# Side-chain replacements in a minibinder against a Peptidase M15C domain-containing protein

The target is a Peptidase M15C domain-containing protein.

Target sequence: MSLNREQAAFLQHVAELIRKAPEYGLLLTAGELYRTPEQQALHIKNGRSKTMNSRHLDRMAVDLNFFEIGPDHSLKLVYDGDGVRRLGAFWESLDPANRWGGNWSSFKDTPHFERGKSPGSPSAVA

Starting binder sequence: SKEEKRKVQAQLDEAMDAGDPSAAMRIMRDYVRRQIKGKPPGTYDFSLKDKNGNTISMRVTVEQ

Backbone model:
């Protein structure tokens, strides 16, 4: 599959993810999609990332913010929870290449959803 | 502590008013990391409110 076809598949899966979130009690807002190499280097400097090998540089990752809605219609911004874990599992069910950052044992990152590659791919900058 | 919590809540208010919940969650994670230093293993829940009644919450597990 070409890189452009993979990017298109990723974006279709993001649409499915957005539509699924209300079923798990979540309202989403977007964070970063594309990240430049300069921005990635800044993330490393600030301890937000450990590597230049980020799928955000390939337009194959998105960060999302998760809100739960309280009984008084107030918003609750959450980092984790049952709804968030269900959404991560749903993402990974859409394609074998899909990876949710909430499952990472090192540098856990629940907002992060990506279409991954094989670890250490020569085309990915580590 | 009380002064640190007040400062963090002001930062959360600013981030949420700017429509930047990513920044709000980063501020919250930094605050929580400082609060759990030296705590015994266990699961801890943290919750702060912004000036508009919205909640920012995080559950953290401290391991050995």

All structures and outcomes here are computed, with prediction standing in for experiment.

## 1. R29→E + S57→T

With R29→E + S57→T, the mutant is expected to be a weaker binder than the starting design, which remains the current lead. In the binder's second helix, R29 lies against target Y79, which glutamate hardly reaches. On the second strand, T57 keeps the backbone bond to target L77 and meets target K76, while binder T55 loses that contact. Reduced packing on Y79 is a plausible cause.

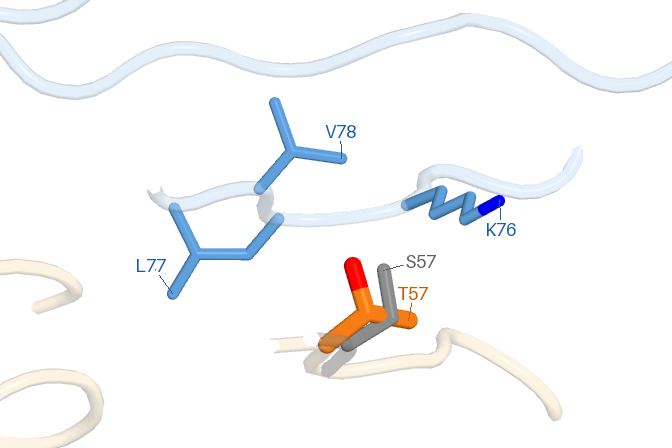
S57→T beside target K76, L77 and V78, with the old side chain gray, the new one orange and target residues blue. These views use one predicted model apiece and draw its polar contacts as dashes; the discussion ignores those that don't recur across predictions.

## 2. S22→Y + I56→Y

The modelled interface deteriorates sharply with S22→Y + I56→Y. In the current lead, helix residue S22 hydrogen-bonds to target N65, and strand residue I56 rests on target L77. The mutant cannot be placed reliably, so its contacts are unknown, but either tyrosine may be too bulky.

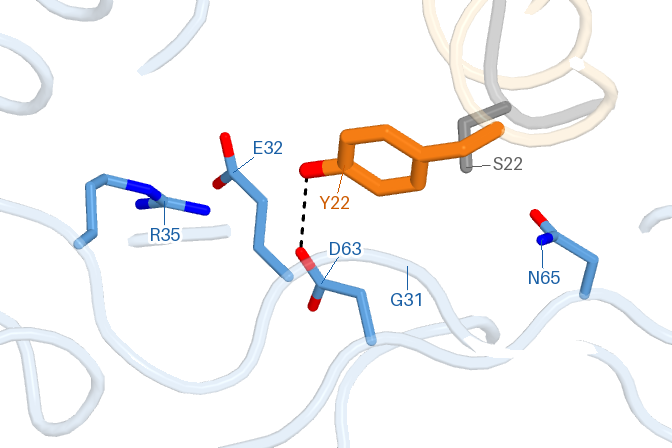
S22→Y with target G31, E32, R35, D63 and N65.

## 3. M25→F + G53→N

M25→F + G53→N is expected to give a much weaker binder. From the second helix, M25 spans target L77, V78 and Y79. Phenylalanine retains only Y79, against which binder R29 stops packing. A new hydrogen bond from strand residue N53 to target D72 does not compensate. A rigid ring may follow this surface less well than flexible methionine.

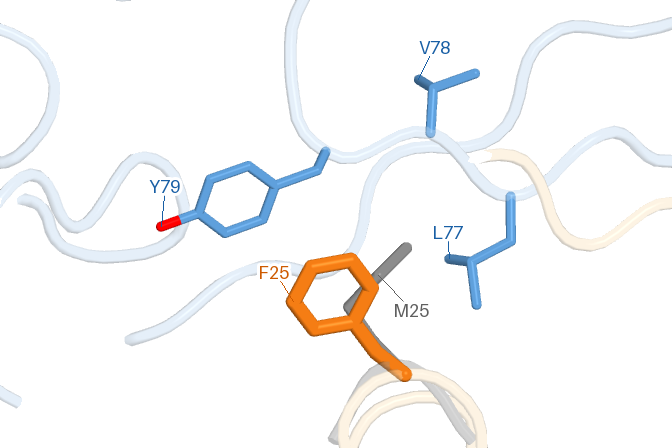
M25→F with target L77, V78 and Y79.

## 4. N54→Q + M58→I

The strand replacements N54→Q + M58→I leave the modelled interface about the same and are not kept. N54 contacts target L75 and hydrogen-bonds to its backbone, whereas glutamine only grazes it. Isoleucine at 58 meets target Y79 as methionine does. The N54 hydrogen bond thus appears dispensable.

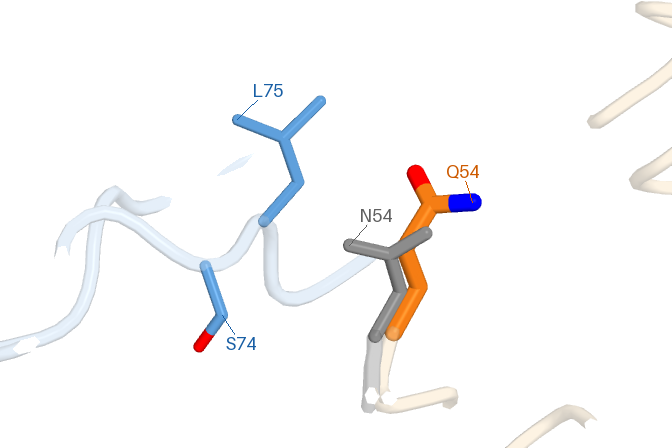
N54→Q beside target S74 and L75.

## 5. A24→V + G53→S

A far weaker binder is expected from A24→V + G53→S. In the current lead, helix residue A24 brushes target L77 and G53 brushes target S74; the mutant has no dependable placement. Small residues may matter to the binder's own fold here, since glycine permits unusual backbone angles and alanine suits a helix better than valine.

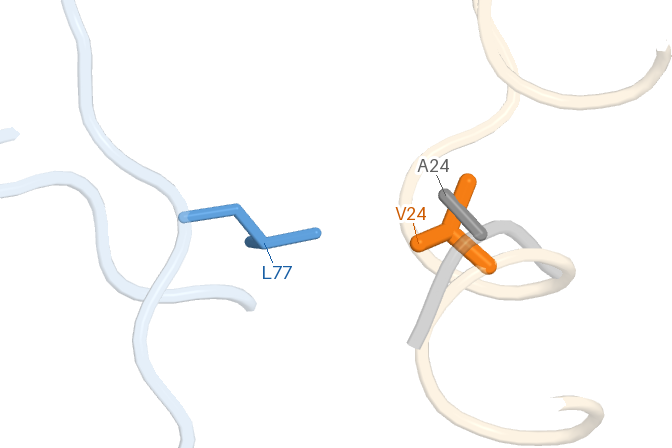
A24→V near target L77.

## 6. P21→T + S57→W

With P21→T + S57→W, the modelled interface deteriorates. Threonine keeps the helix proline's contacts with target N65, F67 and L77 and adds a hydrogen bond to target T29. W57 lies across target K76 and V78 and gains a backbone bond to Y79. However, binder S22 loses its backbone hydrogen bond to target N65, and binder M25 leaves target V78. These losses may outweigh the gains.

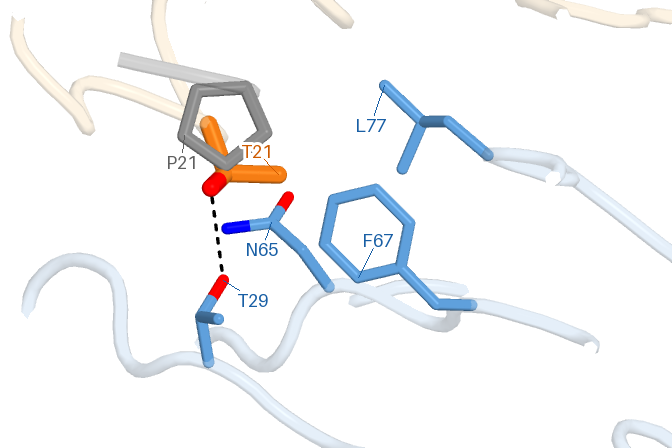
P21→T among target T29, N65, F67 and L77.

## 7. P21→L + G53→N

The P21→L + G53→N mutant is expected to bind much more weakly. Its position on the target is uncertain, so whether leucine preserves proline's fit against target N65, F67 and L77 is unknown. Mutants 3 and 5 also replace binder G53 and fare as badly, which casts suspicion on losing the glycine without isolating it.

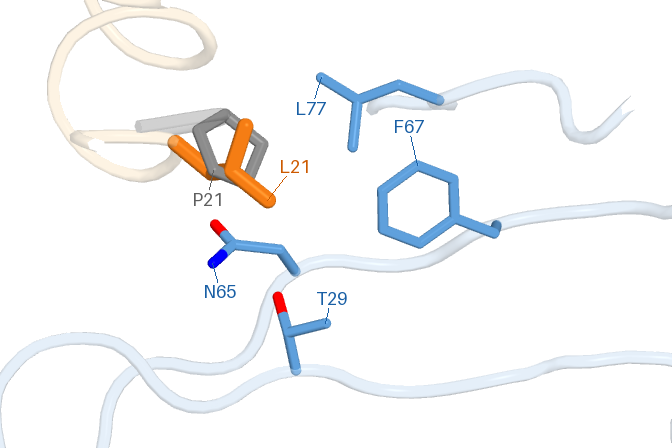
P21→L with target T29, N65, F67 and L77.

## 8. N54→L + I56→V

The modelled interface improves with N54→L + I56→V, and this mutant becomes the current lead. Leucine stays against target L75 and the smaller valine against target L77, although both the N54 hydrogen bond and binder T55's backbone bond to L75 disappear. Nonpolar side chains of these sizes may fit the two target leucines better, but the credit cannot be divided.

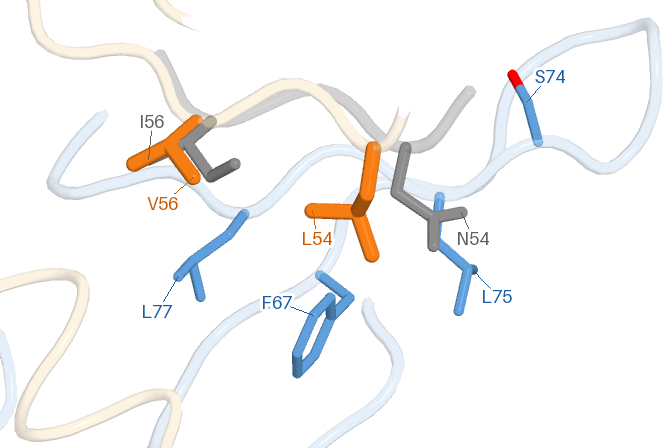
N54→L + I56→V with target F67, S74, L75 and L77.

## 9. M25→I + T55→W

M25→I + T55→W is expected to make a weaker binder than the current lead. Isoleucine reaches target L77 and Y79 but misses V78, and binder R29 loses a hydrogen bond to Y79. On the strand, W55 repeats threonine's contacts with target K76 and L77. Extra packing by binder M16 and L54 does not rescue the mutant, suggesting that methionine's reach matters.

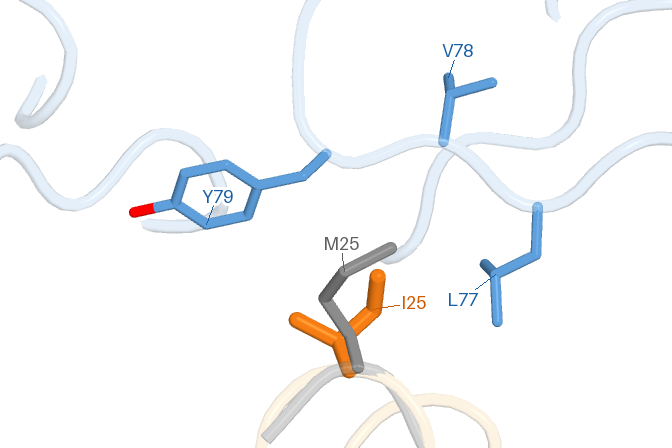
M25→I beside target L77, V78 and Y79.

## 10. P21→G + R26→E

Predicted binding is essentially unchanged by P21→G + R26→E, so the current lead stands. Glutamate turns a like-charge encounter between helix position 26 and target R48 into a salt bridge. Glycine, meanwhile, gives up most of proline's contact with target N65, F67 and L77, and hydrogen bonds to the target backbone at Y79 and K108 are lost elsewhere. Gain and loss may cancel.

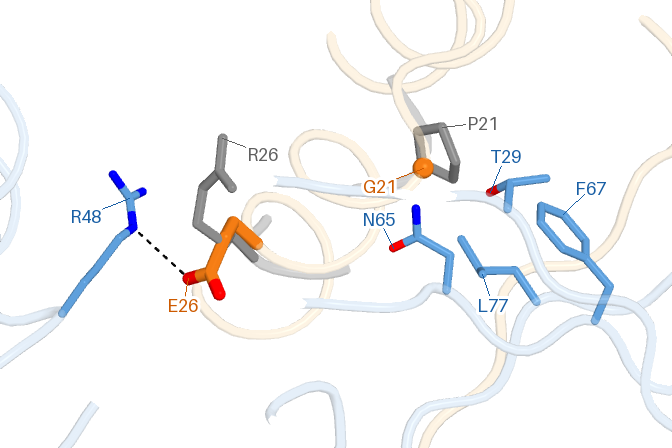
P21→G + R26→E with target T29, R48, N65, F67 and L77.

## 11. R26→Q + I36→V

A stronger binder is expected from R26→Q + I36→V, and both replacements are carried forward. Neutral glutamine keeps the contact with target R48 without the repulsion. Salt bridges also appear from binder R29 to target D109 and from binder D30 to target R48. Position 36, further along the helix, has no stable target contact before or after, so charge relief is the likelier explanation.

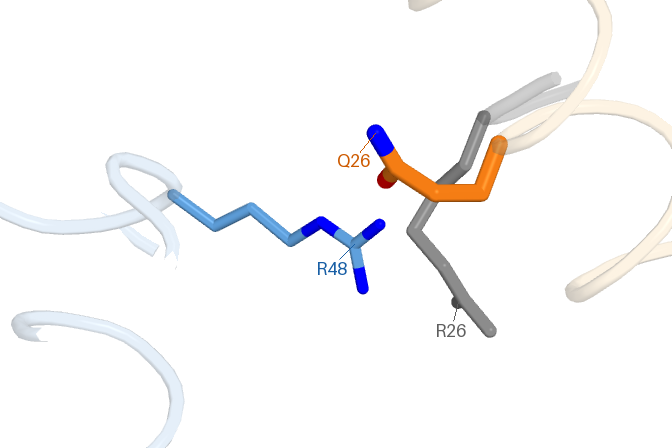
R26→Q beside target R48.

## 12. R29→Y + L54→F

R29→Y + L54→F makes the modelled interface deteriorate greatly. Tyrosine still lies against target Y79, but lacks arginine's hydrogen bond to it and the salt bridge to target D109. Binder position 54, only lightly engaged in the current lead, merely skims target L75 as phenylalanine. Losing arginine's polar contacts probably contributes, though the ring at 54 may too.

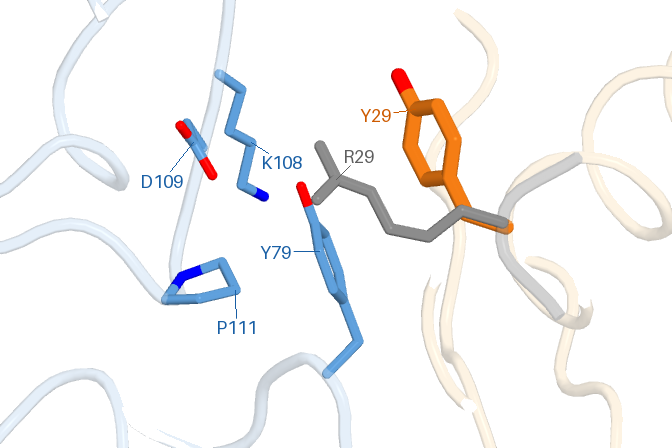
R29→Y with target Y79, K108, D109 and P111.

## 13. M25→I + M58→F

The M25→I + M58→F mutant is expected to be a weaker binder. Isoleucine again misses target V78, and binder R29 loses its hold on target Y79 and D109, despite gains elsewhere by binder M16, Q26 and L54. F58 preserves the strand's contact with target Y79. The resemblance to mutant 9 points toward position 25.

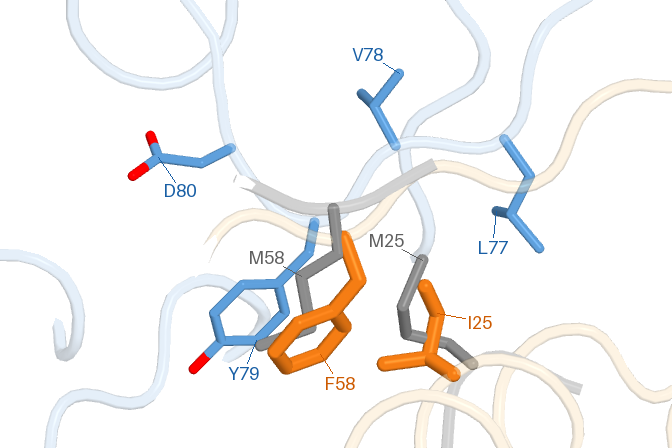
M25→I + M58→F with target L77, V78, Y79 and D80.

## 14. A24→I + R59→D

With A24→I + R59→D, the modelled interface deteriorates severely. Isoleucine engages target L77 more fully than alanine, binder L54 gains target F67, and loop position 59 has no persistent target contact in either form. The contacts do not explain the result, although mutant 5 also enlarges A24 and fares as poorly.

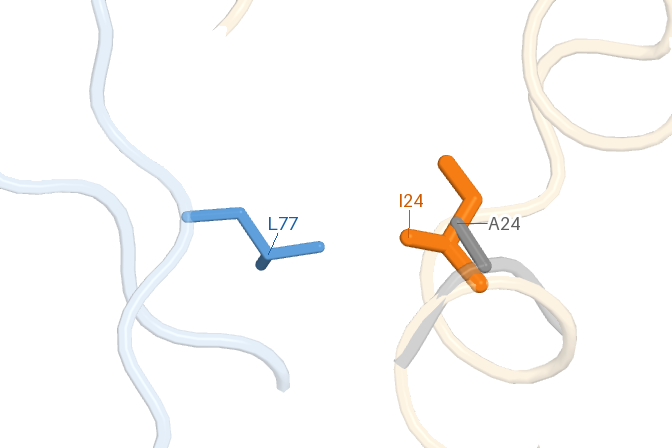
A24→I beside target L77.

## 15. D17→E + V60→P

D17→E + V60→P is expected to yield a stronger binder and becomes the current lead. Position 17, in the binder's first helix, makes no lasting target contact as either residue. In the loop, proline just grazes target D80, where valine had no steady partner. Proline might stiffen the loop usefully, but these contacts offer little explanation.

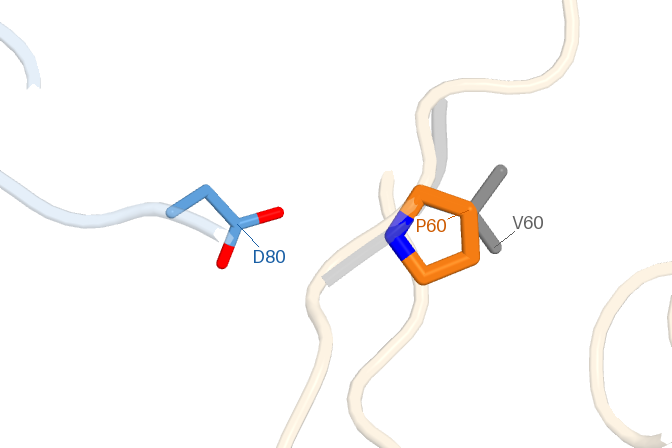
V60→P near target D80.

## 16. M25→R + L54→M

The modelled interface deteriorates under M25→R + L54→M. Arginine abandons methionine's site on target L77, V78 and Y79, instead hydrogen-bonding to target N65 and leaning on P111. Binder M54 keeps target L75 and adds F67. A charged side chain at 25 seems ill suited to the largely nonpolar patch that methionine covers.

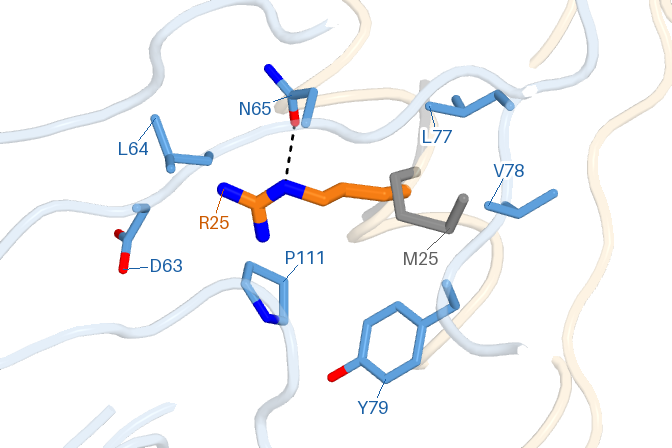
M25→R with target N65, L77, V78, Y79 and P111.

## 17. L54→V + M58→F

L54→V + M58→F is expected to bind about as well as the current lead and is not adopted. Valine touches target F67 as well as L75, and F58 stays on target Y79. Binder T55 regains its backbone bond to target L75, while backbone bonds to target Y79 and D80 and the salt bridge to D109 are lost. Both positions seem to tolerate some nonpolar variation.

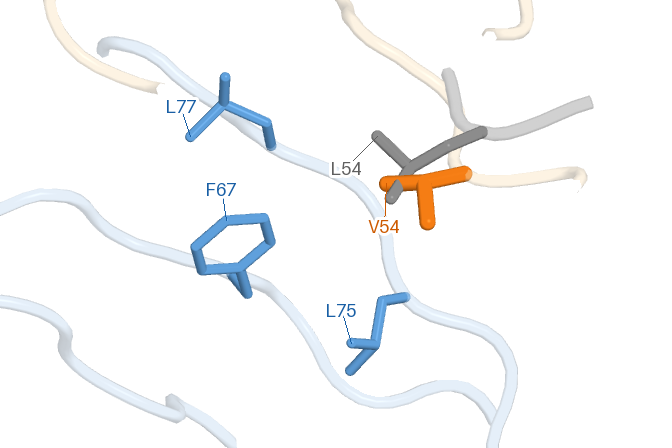
L54→V with target F67, L75 and L77.

## 18. M25→L + R59→H

A weaker binder is expected with M25→L + R59→H. Leucine, like isoleucine, holds target L77 and Y79 but not V78. Histidine keeps the backbone hydrogen bond that binder R59 now makes to target D80 and adds another bond to it. The shorter reach at 25 is therefore the more likely cause.

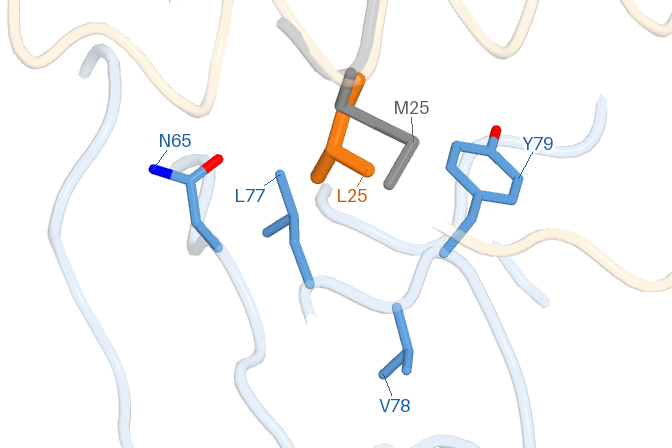
M25→L with target N65, L77, V78 and Y79.

## 19. Q26→Y + R59→K

After Q26→Y + R59→K, the modelled interface holds roughly level, and the current lead is retained. Tyrosine contacts target H43 in addition to R48, and lysine preserves the backbone bond to target D80. Binder R29, however, loses its polar bonds to target Y79 and D109 and sits near the like-charged target R48, perhaps offsetting the added packing.

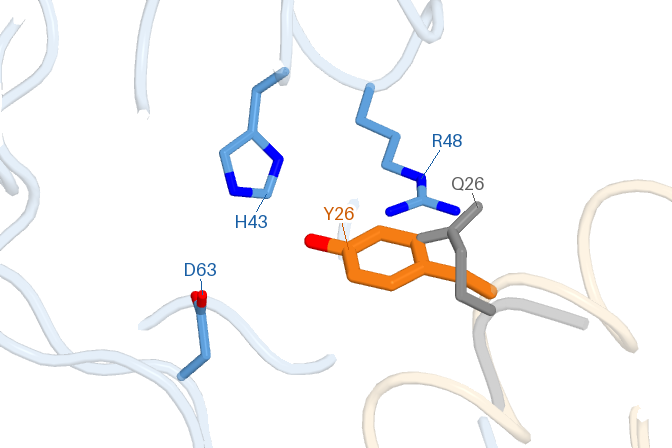
Q26→Y with target H43, R48 and D63.

## What the target wants from a binder

The best design is mutant 15, which carries D17→E + R26→Q + I36→V + N54→L + I56→V + V60→P. Its interface is confidently predicted, and it is expected to be a far stronger binder than the start.

Final sequence: SKEEKRKVQAQLDEAMEAGDPSAAMQIMRDYVRRQVKGKPPGTYDFSLKDKNGLTVSMRPTVEQ

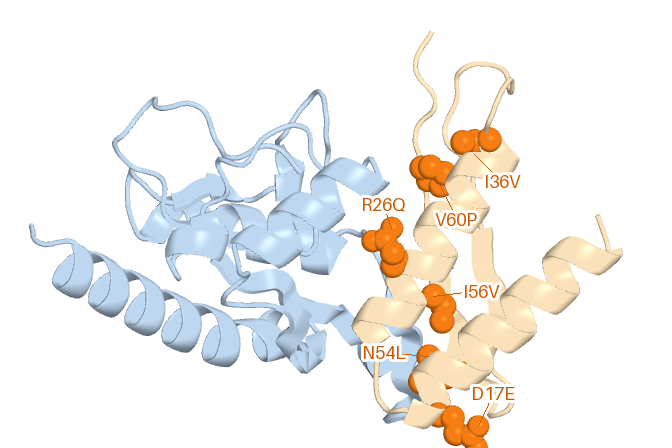
The final complex, with the target pale blue, the binder pale orange and side chains that differ from the start as orange spheres.

The predictions favor a helix and a strand that together cover the target from L75 to Y79, though paired replacements leave each individual preference an inference. On the binder's helix, they favor P21 against target N65, F67 and L77, a small polar S22 bonded to N65, and a long, flexible M25 across target L77, V78 and Y79. Neutral glutamine at 26 suits target R48, and arginine at 29 reaches target Y79 and D109.

On the binder's strand, they favor backbone pairing from T55 and S57 to target L77 and Y79, with moderately sized nonpolar residues at 54 and 56 and a more freely chosen one at 58. The following loop, with proline at 60, bonds to target D80 through the backbone of position 59.

The predictions disfavor replacing binder M25, R29 or G53, enlarging A24, putting tyrosines at both 22 and 56, and setting a positive charge beside target R48.